# Designing a minibinder against shikimate kinase

The target is shikimate kinase from Chlorobaculum parvum.

Target sequence: MKHHSLIFLTGFSGSGKSTIGPLLANSLGFEFIDLDREIELAAGKSINRIFAEDGEAAFRELELRTLERIGSQKEMVVSLGGGVLENDRCFELIRRTGTLVYMKSSPEILSLRLQHKTDRPLLKGPNGEKLSREQVEQRISEILEKREPRYQKADLIIVTDSKKIGSTVEEMTRKIERHIRRVERDS

Starting binder sequence: SDFLEALVRLPDKEANILFMLGDRLDYASAMYARARSEESREFYRNEYDEYQREFRERILPKARQ

The predicted pose of the binder on its target:
Amino acid sequence: MKHHSLIFLTGFSGSGKSTIGPLLANSLGFEFIDLDREIELAAGKSINRIFAEDGEAAFRELELRTLERIGSQKEMVVSLGGGVLENDRCFELIRRTGTLVYMKSSPEILSLRLQHKTDRPLLKGPNGEKLSREQVEQRISEILEKREPRYQKADLIIVTDSKKIGSTVEEMTRKIERHIRRVERDS
Amino acid sequence: SDFLEALVRLPDKEANILFMLGDRLDYASAMYARARSEESREFYRNEYDEYQREFRERILPKARQ
Repeated sequence: MKHHSLIFLTGFSGSGKSTIGPLLANSLGFEFIDLDREIELAAGKSINRIFAEDGEAAFRELELRTLERIGSQKEMVVSLGGGVLENDRCFELIRRTGTLVYMKSSPEILSLRLQHKTDRPLLKGPNGEKLSREQVEQRISEILEKREPRYQKADLIIVTDSKKIGSTVEEMTRKIERHIRRVERDS
Repeated sequence: SDFLEALVRLPDKEANILFMLGDRLDYASAMYARARSEESREFYRNEYDEYQREFRERILPKARQ
């Protein structure tokens, strides 16, 4: 039972899902929810505490149960956690229930965005020590390489490198609306 | 920088949890920026502060047991 207007946003940490997701939902006239927020509401505690107190397996089961509840919705943009597609059951559910959109950024751009986060006062360590950009890029590449095969199975792939937020939202809106019209005509 | 050092150093599972917490910070920041009431702004500010505390706890070196 697939709802083409149920839009799942995926992408690596730093790809802009939390900034773009609400804007995209507004542009489409859809609701916006964040999967990890819904998981925390269901558990009554933060993801960090779920992992610490209940363990990874409990988190992954809660992740799946929350997605099952969401999978019957339509006219909704759902921001996914970065690792959710590595869960086979979640991946299969997402693919059969909605439209998967991959917000793709290069490791180079992702490392730059992460570096900007670490310059925030509350994220800086006491030493202020600099890491080589290449070390961060390599680490991101390693993790992304494991995730990329499933990201590439998305219904739509949007490259977000070197684009302003407004341009990205406009492109995503056009492509999603076109996709919905095309699939609804063919079904 | 402590986050970047942890990212390079930690096993994949722990690094993934840090990325998830980073996503929580991004979410709270985005919702704070969009908030229409002082009540909502205070809520997301408190969430951001709590995620940041949890984030720091994971990246700080622990004493040897």

All the structures and binding effects described here are predicted by computation, and none has been measured.

1. After R24N and Y27F, the binder is predicted to bind far more loosely than the starting design. Both positions lie on the binder's second helix, where R24 forms salt bridges with the target's D34 and D36, and Y27 rests against the target's D34 and R37. The variant cannot be placed on the target with confidence. Asparagine is shorter than arginine and uncharged, so it plausibly leaves the acidic patch without a partner, though the loss of the tyrosine hydroxyl could also contribute. The starting design remains the running best.

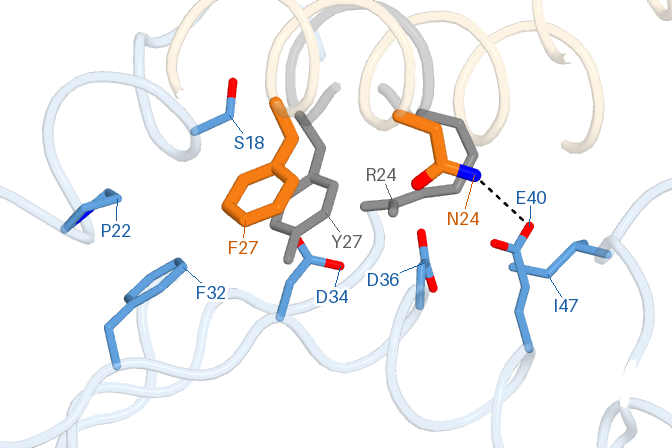
R24N and Y27F near the target's D34, D36 and E40, with old side chains in gray, new ones in orange and target residues in blue. Here and below, any dashes link polar atoms that lie close in one sampled model; the discussion ignores those that don't recur across predictions.

2. For the variant with P11D and M20V, the predicted affinity declines sharply. The binder's P11, in the loop before the second helix, only grazes the target's R139, while M20, on that helix, lies against a hydrophobic patch made of the target's I47, F51 and F59. No reliable complex emerges for the variant. Valine is branched close to the backbone and suits a helix less well than methionine, and replacing proline may loosen the loop. Either could be responsible, and neither substitution is kept.

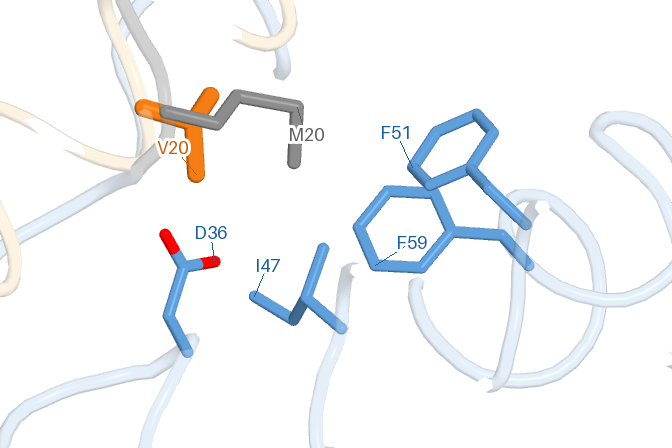
M20V laid onto the earlier design's pose, beside the target's I47, F51 and F59.

3. Where F43K is made, the binder's computed affinity slips. F43, on the third helix, lays its ring against the target's R37. The lysine variant has no dependable bound structure from which to read new contacts. A reasonable inference is that a positive side chain is unwelcome so close to a positive arginine. The running best keeps F43.

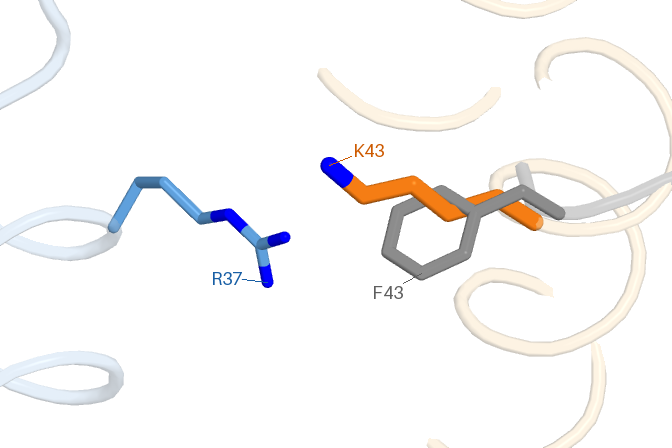
F43K laid onto the earlier design's pose, next to the target's R37.

4. Carrying Y51D, the binder is expected to bind worse than the running best. Y51, also on the third helix, both leans on the target's E40 and forms a hydrogen bond with it. How the variant would sit on the target is uncertain, but aspartate is probably too short to do the same work, and it would bring a negative charge toward a glutamate. The substitution is dropped.

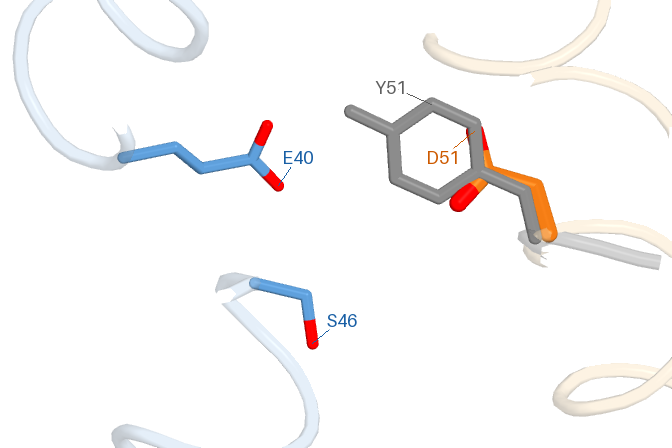
Y51D laid onto the earlier design's pose, with the target's E40 and S46.

5. After Q52F, the modelled binder likely binds more loosely. Q52 sits on the third helix and makes no lasting contact with the target. Phenylalanine there touches the target's P22 and F32, but the binder as a whole now sits differently. The new hydrophobic side chain may favor another arrangement that is poorer overall, a reminder that gaining a contact need not improve a design. The running best is unchanged.

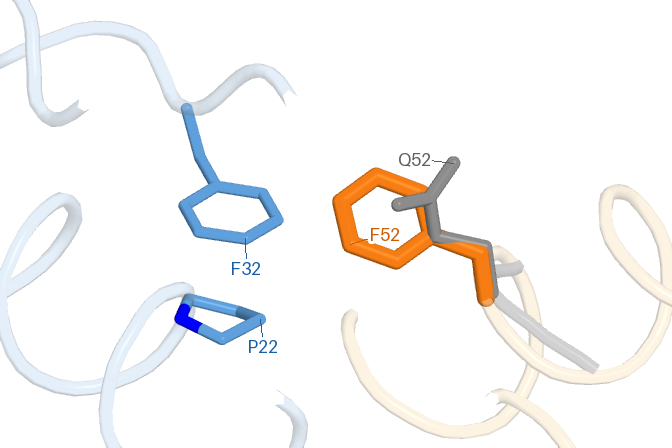
Q52F beside the target's P22 and F32, with the old binder laid onto the new pose.

6. For the Q52M variant, the predicted binding affinity declines. Where the binder's glutamine has no steady partner, methionine reaches the target's F32, and once more the binder adopts a different placement. A flexible hydrophobic side chain thus behaves much like the aromatic one in this design, which suggests that the shift has more to do with greasiness than with ring shape. Q52 stays.

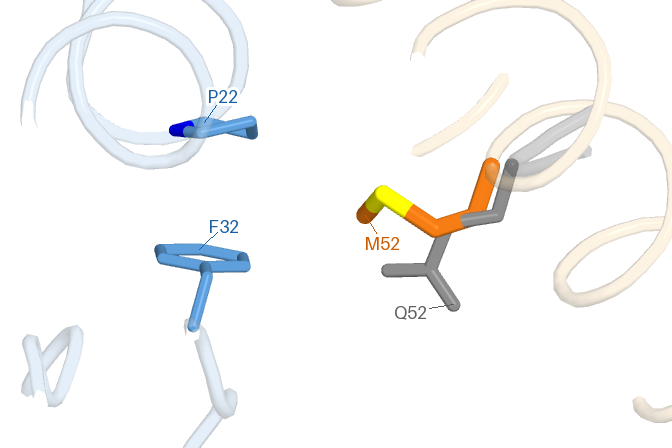
Q52M beside the target's P22 and F32, with the old binder laid onto the new pose.

7. Where L10I and M20E are made, the computed affinity falls steeply. L10, in the binder's first loop, has a backbone hydrogen bond with the target's R139, and M20 faces the target's I47, F51 and F59. The variant yields no trustworthy bound arrangement. Glutamate at position 20 would put a charge against that hydrophobic patch and near the target's acidic D36, which is likely to be costly. Isoleucine might also disturb the loop's backbone, so the blame cannot be assigned to one substitution. Both are discarded.

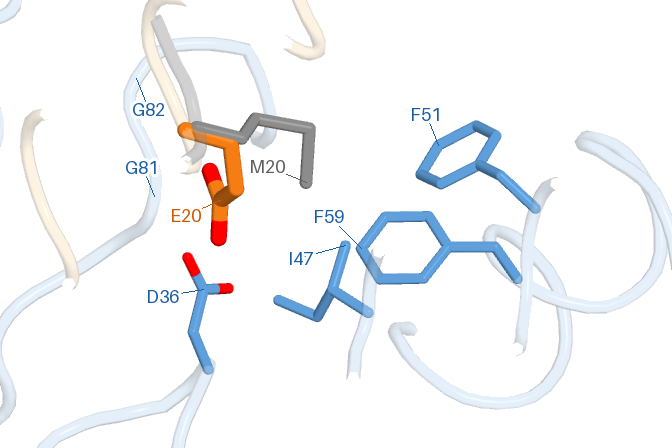
M20E laid onto the earlier design's pose, among the target's D36, I47, F51 and F59.

8. Carrying F19L, the binder is predicted to bind far better than the running best. F19, on the second helix, sits against the target's F12, S13 and I143. Leucine stays in touch with F12 and S13, meets the target's L114 in place of I143, and adds a backbone hydrogen bond with S13. The smaller, still hydrophobic side chain may let the helix settle more comfortably against this target loop. The gain comes despite losses elsewhere: the binder's L7 and M20 no longer lean on the target's R139 and I47, respectively, and its R24 gives up the salt bridge with the target's D36. The F19L variant becomes the running best.

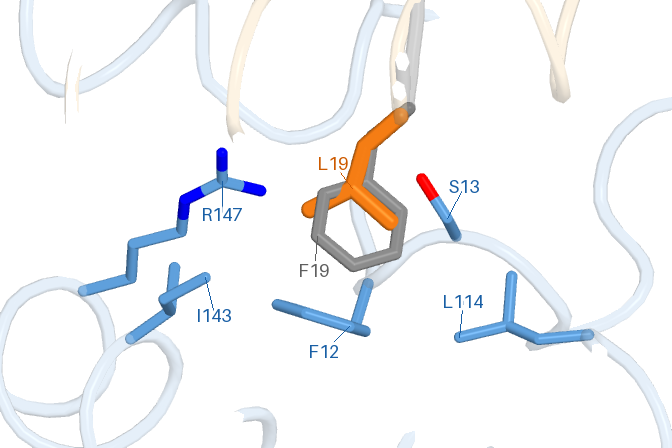
F19L among the target's F12, S13, L114 and I143.

9. After N16R and L25Y, the binder is expected to bind more loosely. Both positions are on the second helix. N16 forms a hydrogen bond with the target's R147, whereas arginine makes a salt bridge with the target's E56 but comes close to its positive R60. L25 only brushes the target's K117, and tyrosine makes fuller contact. Meanwhile the binder's K13 loses its own salt bridge with E56, and its L21 and Y51 lose packing against the target's N48 and E40. Trading a neutral hydrogen bond partner for a positive charge among target arginines may be the problem, though the tyrosine's effect cannot be separated out. Neither is carried forward.

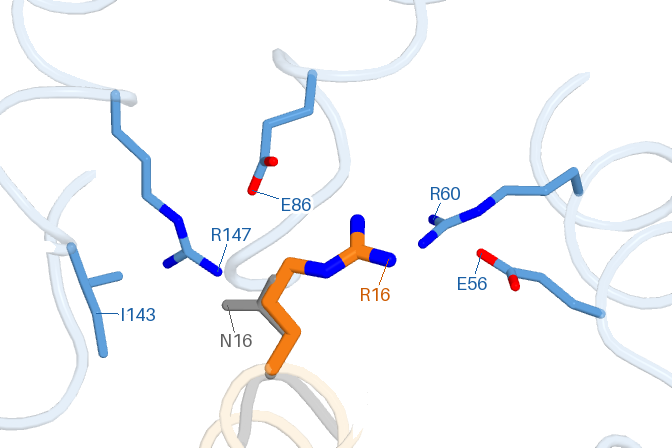
N16R near the target's E56, R60 and R147.

10. For the Q52M variant, now built on the design containing F19L, the predicted affinity holds about steady. Neither glutamine nor methionine at this third-helix position makes a lasting contact with the target. The same substitution shifts the starting design's placement in variant 6, so L19 may anchor the binder well enough that the alternative no longer competes. The effect of a substitution can depend on the sequence around it. The running best retains Q52.

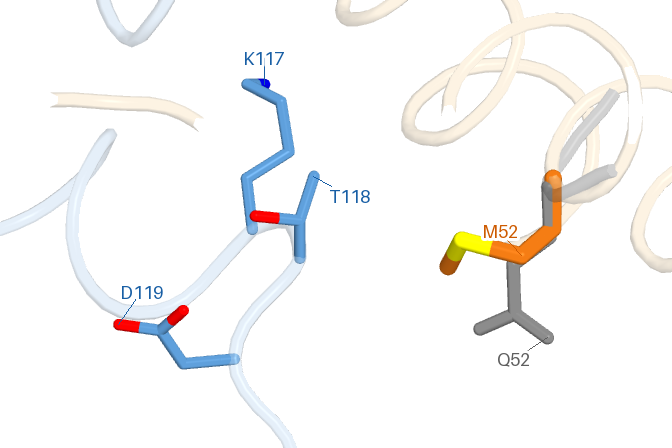
Q52M shown with the target's K117, T118 and D119.

11. Where F3V and Y51M are made, the binder's modelled affinity drops a long way. On the first helix, F3 lies against the target's L114, while the smaller valine touches the target's T118 instead. On the third helix, methionine replaces neither Y51's hydrogen bond nor its packing with the target's E40. The binder's R9 gains a salt bridge with the target's E129, but its L19 loses the backbone hydrogen bond with the target's S13, and its L21 and E54 stop resting on the target's N48. Together with Y51D, this suggests that the tyrosine matters, although shrinking F3 may share the cost. The running best stands.

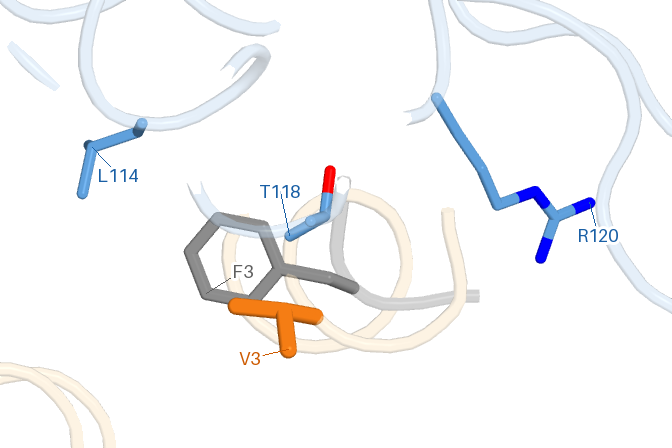
F3V near the target's L114, T118 and R120.

12. Carrying L4T and A15E, the binder is computed to bind far worse than the running best. L4, on the first helix, contacts the target's Q115, and threonine meets the target's L114 and V136 instead. A15, on the second helix, scarcely reaches the target's R139 and I143, whereas glutamate presses on I143 and forms salt bridges with the target's R139 and K146. The binder's D23 also gains bonds to the target's K17 and the backbone of its G82. Against that, the binder's L10 and L19 lose their backbone hydrogen bonds with the target's R139 and S13, and its K13 loses the salt bridge with the target's E56. The contacts alone do not explain so large a drop. Glutamate may crowd a spot suited to alanine, or threonine may weaken the first helix. Both are left behind.

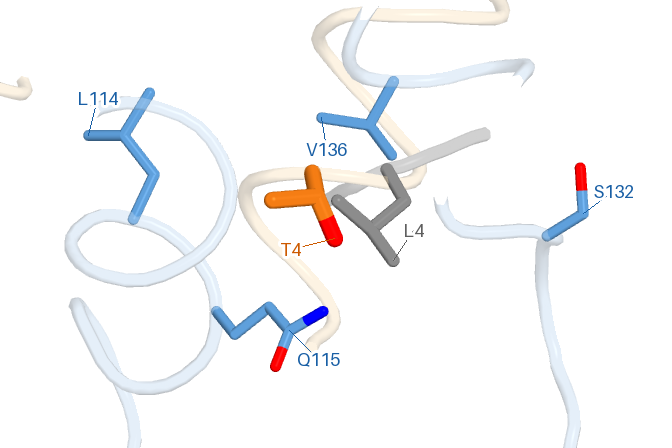
L4T beside the target's L114, Q115 and V136.

13. After F43I and R58E, the binder is predicted to bind tighter. Both positions are on the third helix. Isoleucine gives up F43's contact with the target's R37, so that contact appears dispensable, in keeping with charge being the trouble in F43K. Glutamate preserves R58's hydrogen bond with the target's N48 and reverses the charge near the target's R49, which may be favorable. Elsewhere, the binder's S1 engages the target's Q115, and its M20 regains the target's I47. The binder's K13 and L21 lose their links to the target's E56 and N48, and its L19 loses the backbone hydrogen bond with the target's S13, so none of these seems essential. Neither substitution can be credited alone, and both join F19L in the new running best.

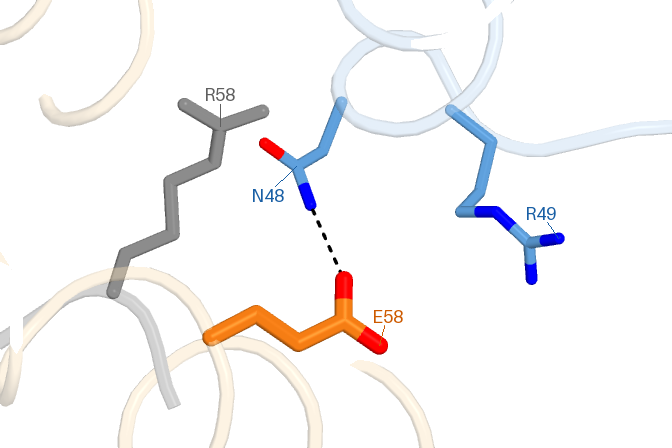
R58E beside the target's N48 and R49, with the old binder laid onto the new pose.

14. For the D12E variant, the computed affinity is about the same. D12, at the start of the binder's second helix, forms salt bridges with the target's R139 and K146. The longer glutamate keeps the bridge to K146 and lies along that lysine, but lets go of R139. A negative charge facing this basic patch seems to matter more than the exact pairing. The running best keeps D12.

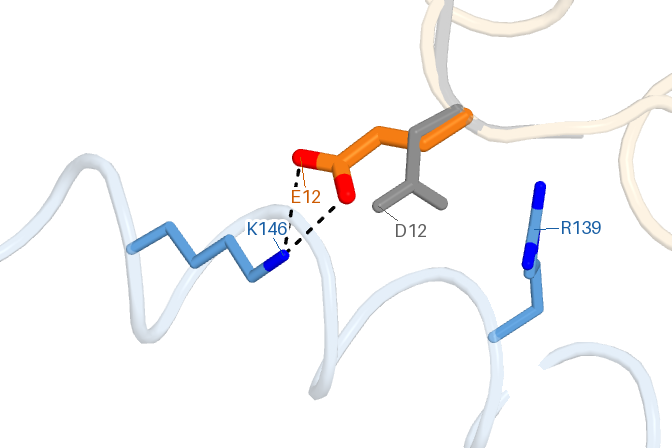
D12E with the target's R139 and K146.

15. Where M20S is made, the binder's predicted affinity is roughly preserved. Serine abandons methionine's contacts with the target's I47, F51 and F59 and only just reaches the target's D36. New contacts may compensate: the binder's K13 meets the target's F51, its M31 meets the target's P22, and its E54 forms a hydrogen bond with the target's N48. A large hydrophobic side chain is therefore not required at this second-helix position, at least in this design. The drops in variants 2 and 7 may instead reflect valine's shape, glutamate's charge, the accompanying loop substitutions or the different parent sequence. M20S is not adopted.

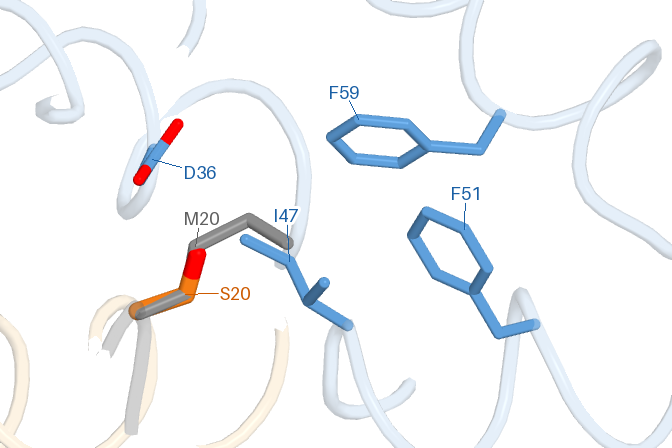
M20S near the target's D36, I47, F51 and F59.

The best design overall is variant 13, which carries F19L, F43I and R58E. It is predicted to bind far better than the starting design, and its interface is modelled with confidence.

Final binder sequence: SDFLEALVRLPDKEANILLMLGDRLDYASAMYARARSEESREIYRNEYDEYQREFREEILPKARQ

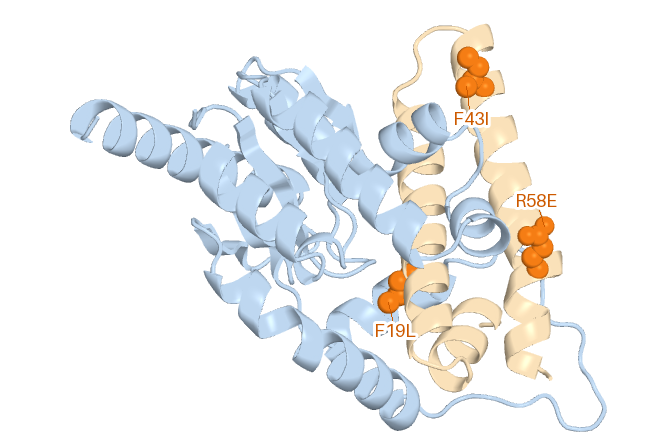
The whole final complex, with the target in pale blue, the binder in pale orange and the side chains changed by F19L, F43I and R58E as orange spheres.

The predictions favor a binder whose second helix carries the middle of the interface. The clearest preference is for leucine over phenylalanine at binder position 19, against the target's F12, S13 and I143. Around it, the best design matches the target's charges: an acidic residue at position 12, either aspartate or glutamate, faces the target's K146, while the binder's D23, R24 and D26 pair with the target's K17, D34 and K117. A small A15, a neutral N16 bonding to the target's R147, and R24 and Y27 beside the target's D34 all look worth keeping, though each is changed only alongside another substitution. Position 20 accepts methionine or serine, whereas valine and glutamate appear only in pairs that fare badly.

On the flanks, the predictions favor the binder's hydrophobic F3 and L4 near the target's L114, again on evidence from paired substitutions, and a first loop that keeps its backbone hydrogen bond with the target's R139. On the third helix they favor tyrosine at 51 facing the target's E40, and isoleucine at 43 combined with glutamate at 58. They argue against lysine at 43 beside the target's R37 and aspartate at 51 beside its E40. Large hydrophobic side chains at 52 are also best avoided, since they bring no predicted gain and can draw the binder into a different placement.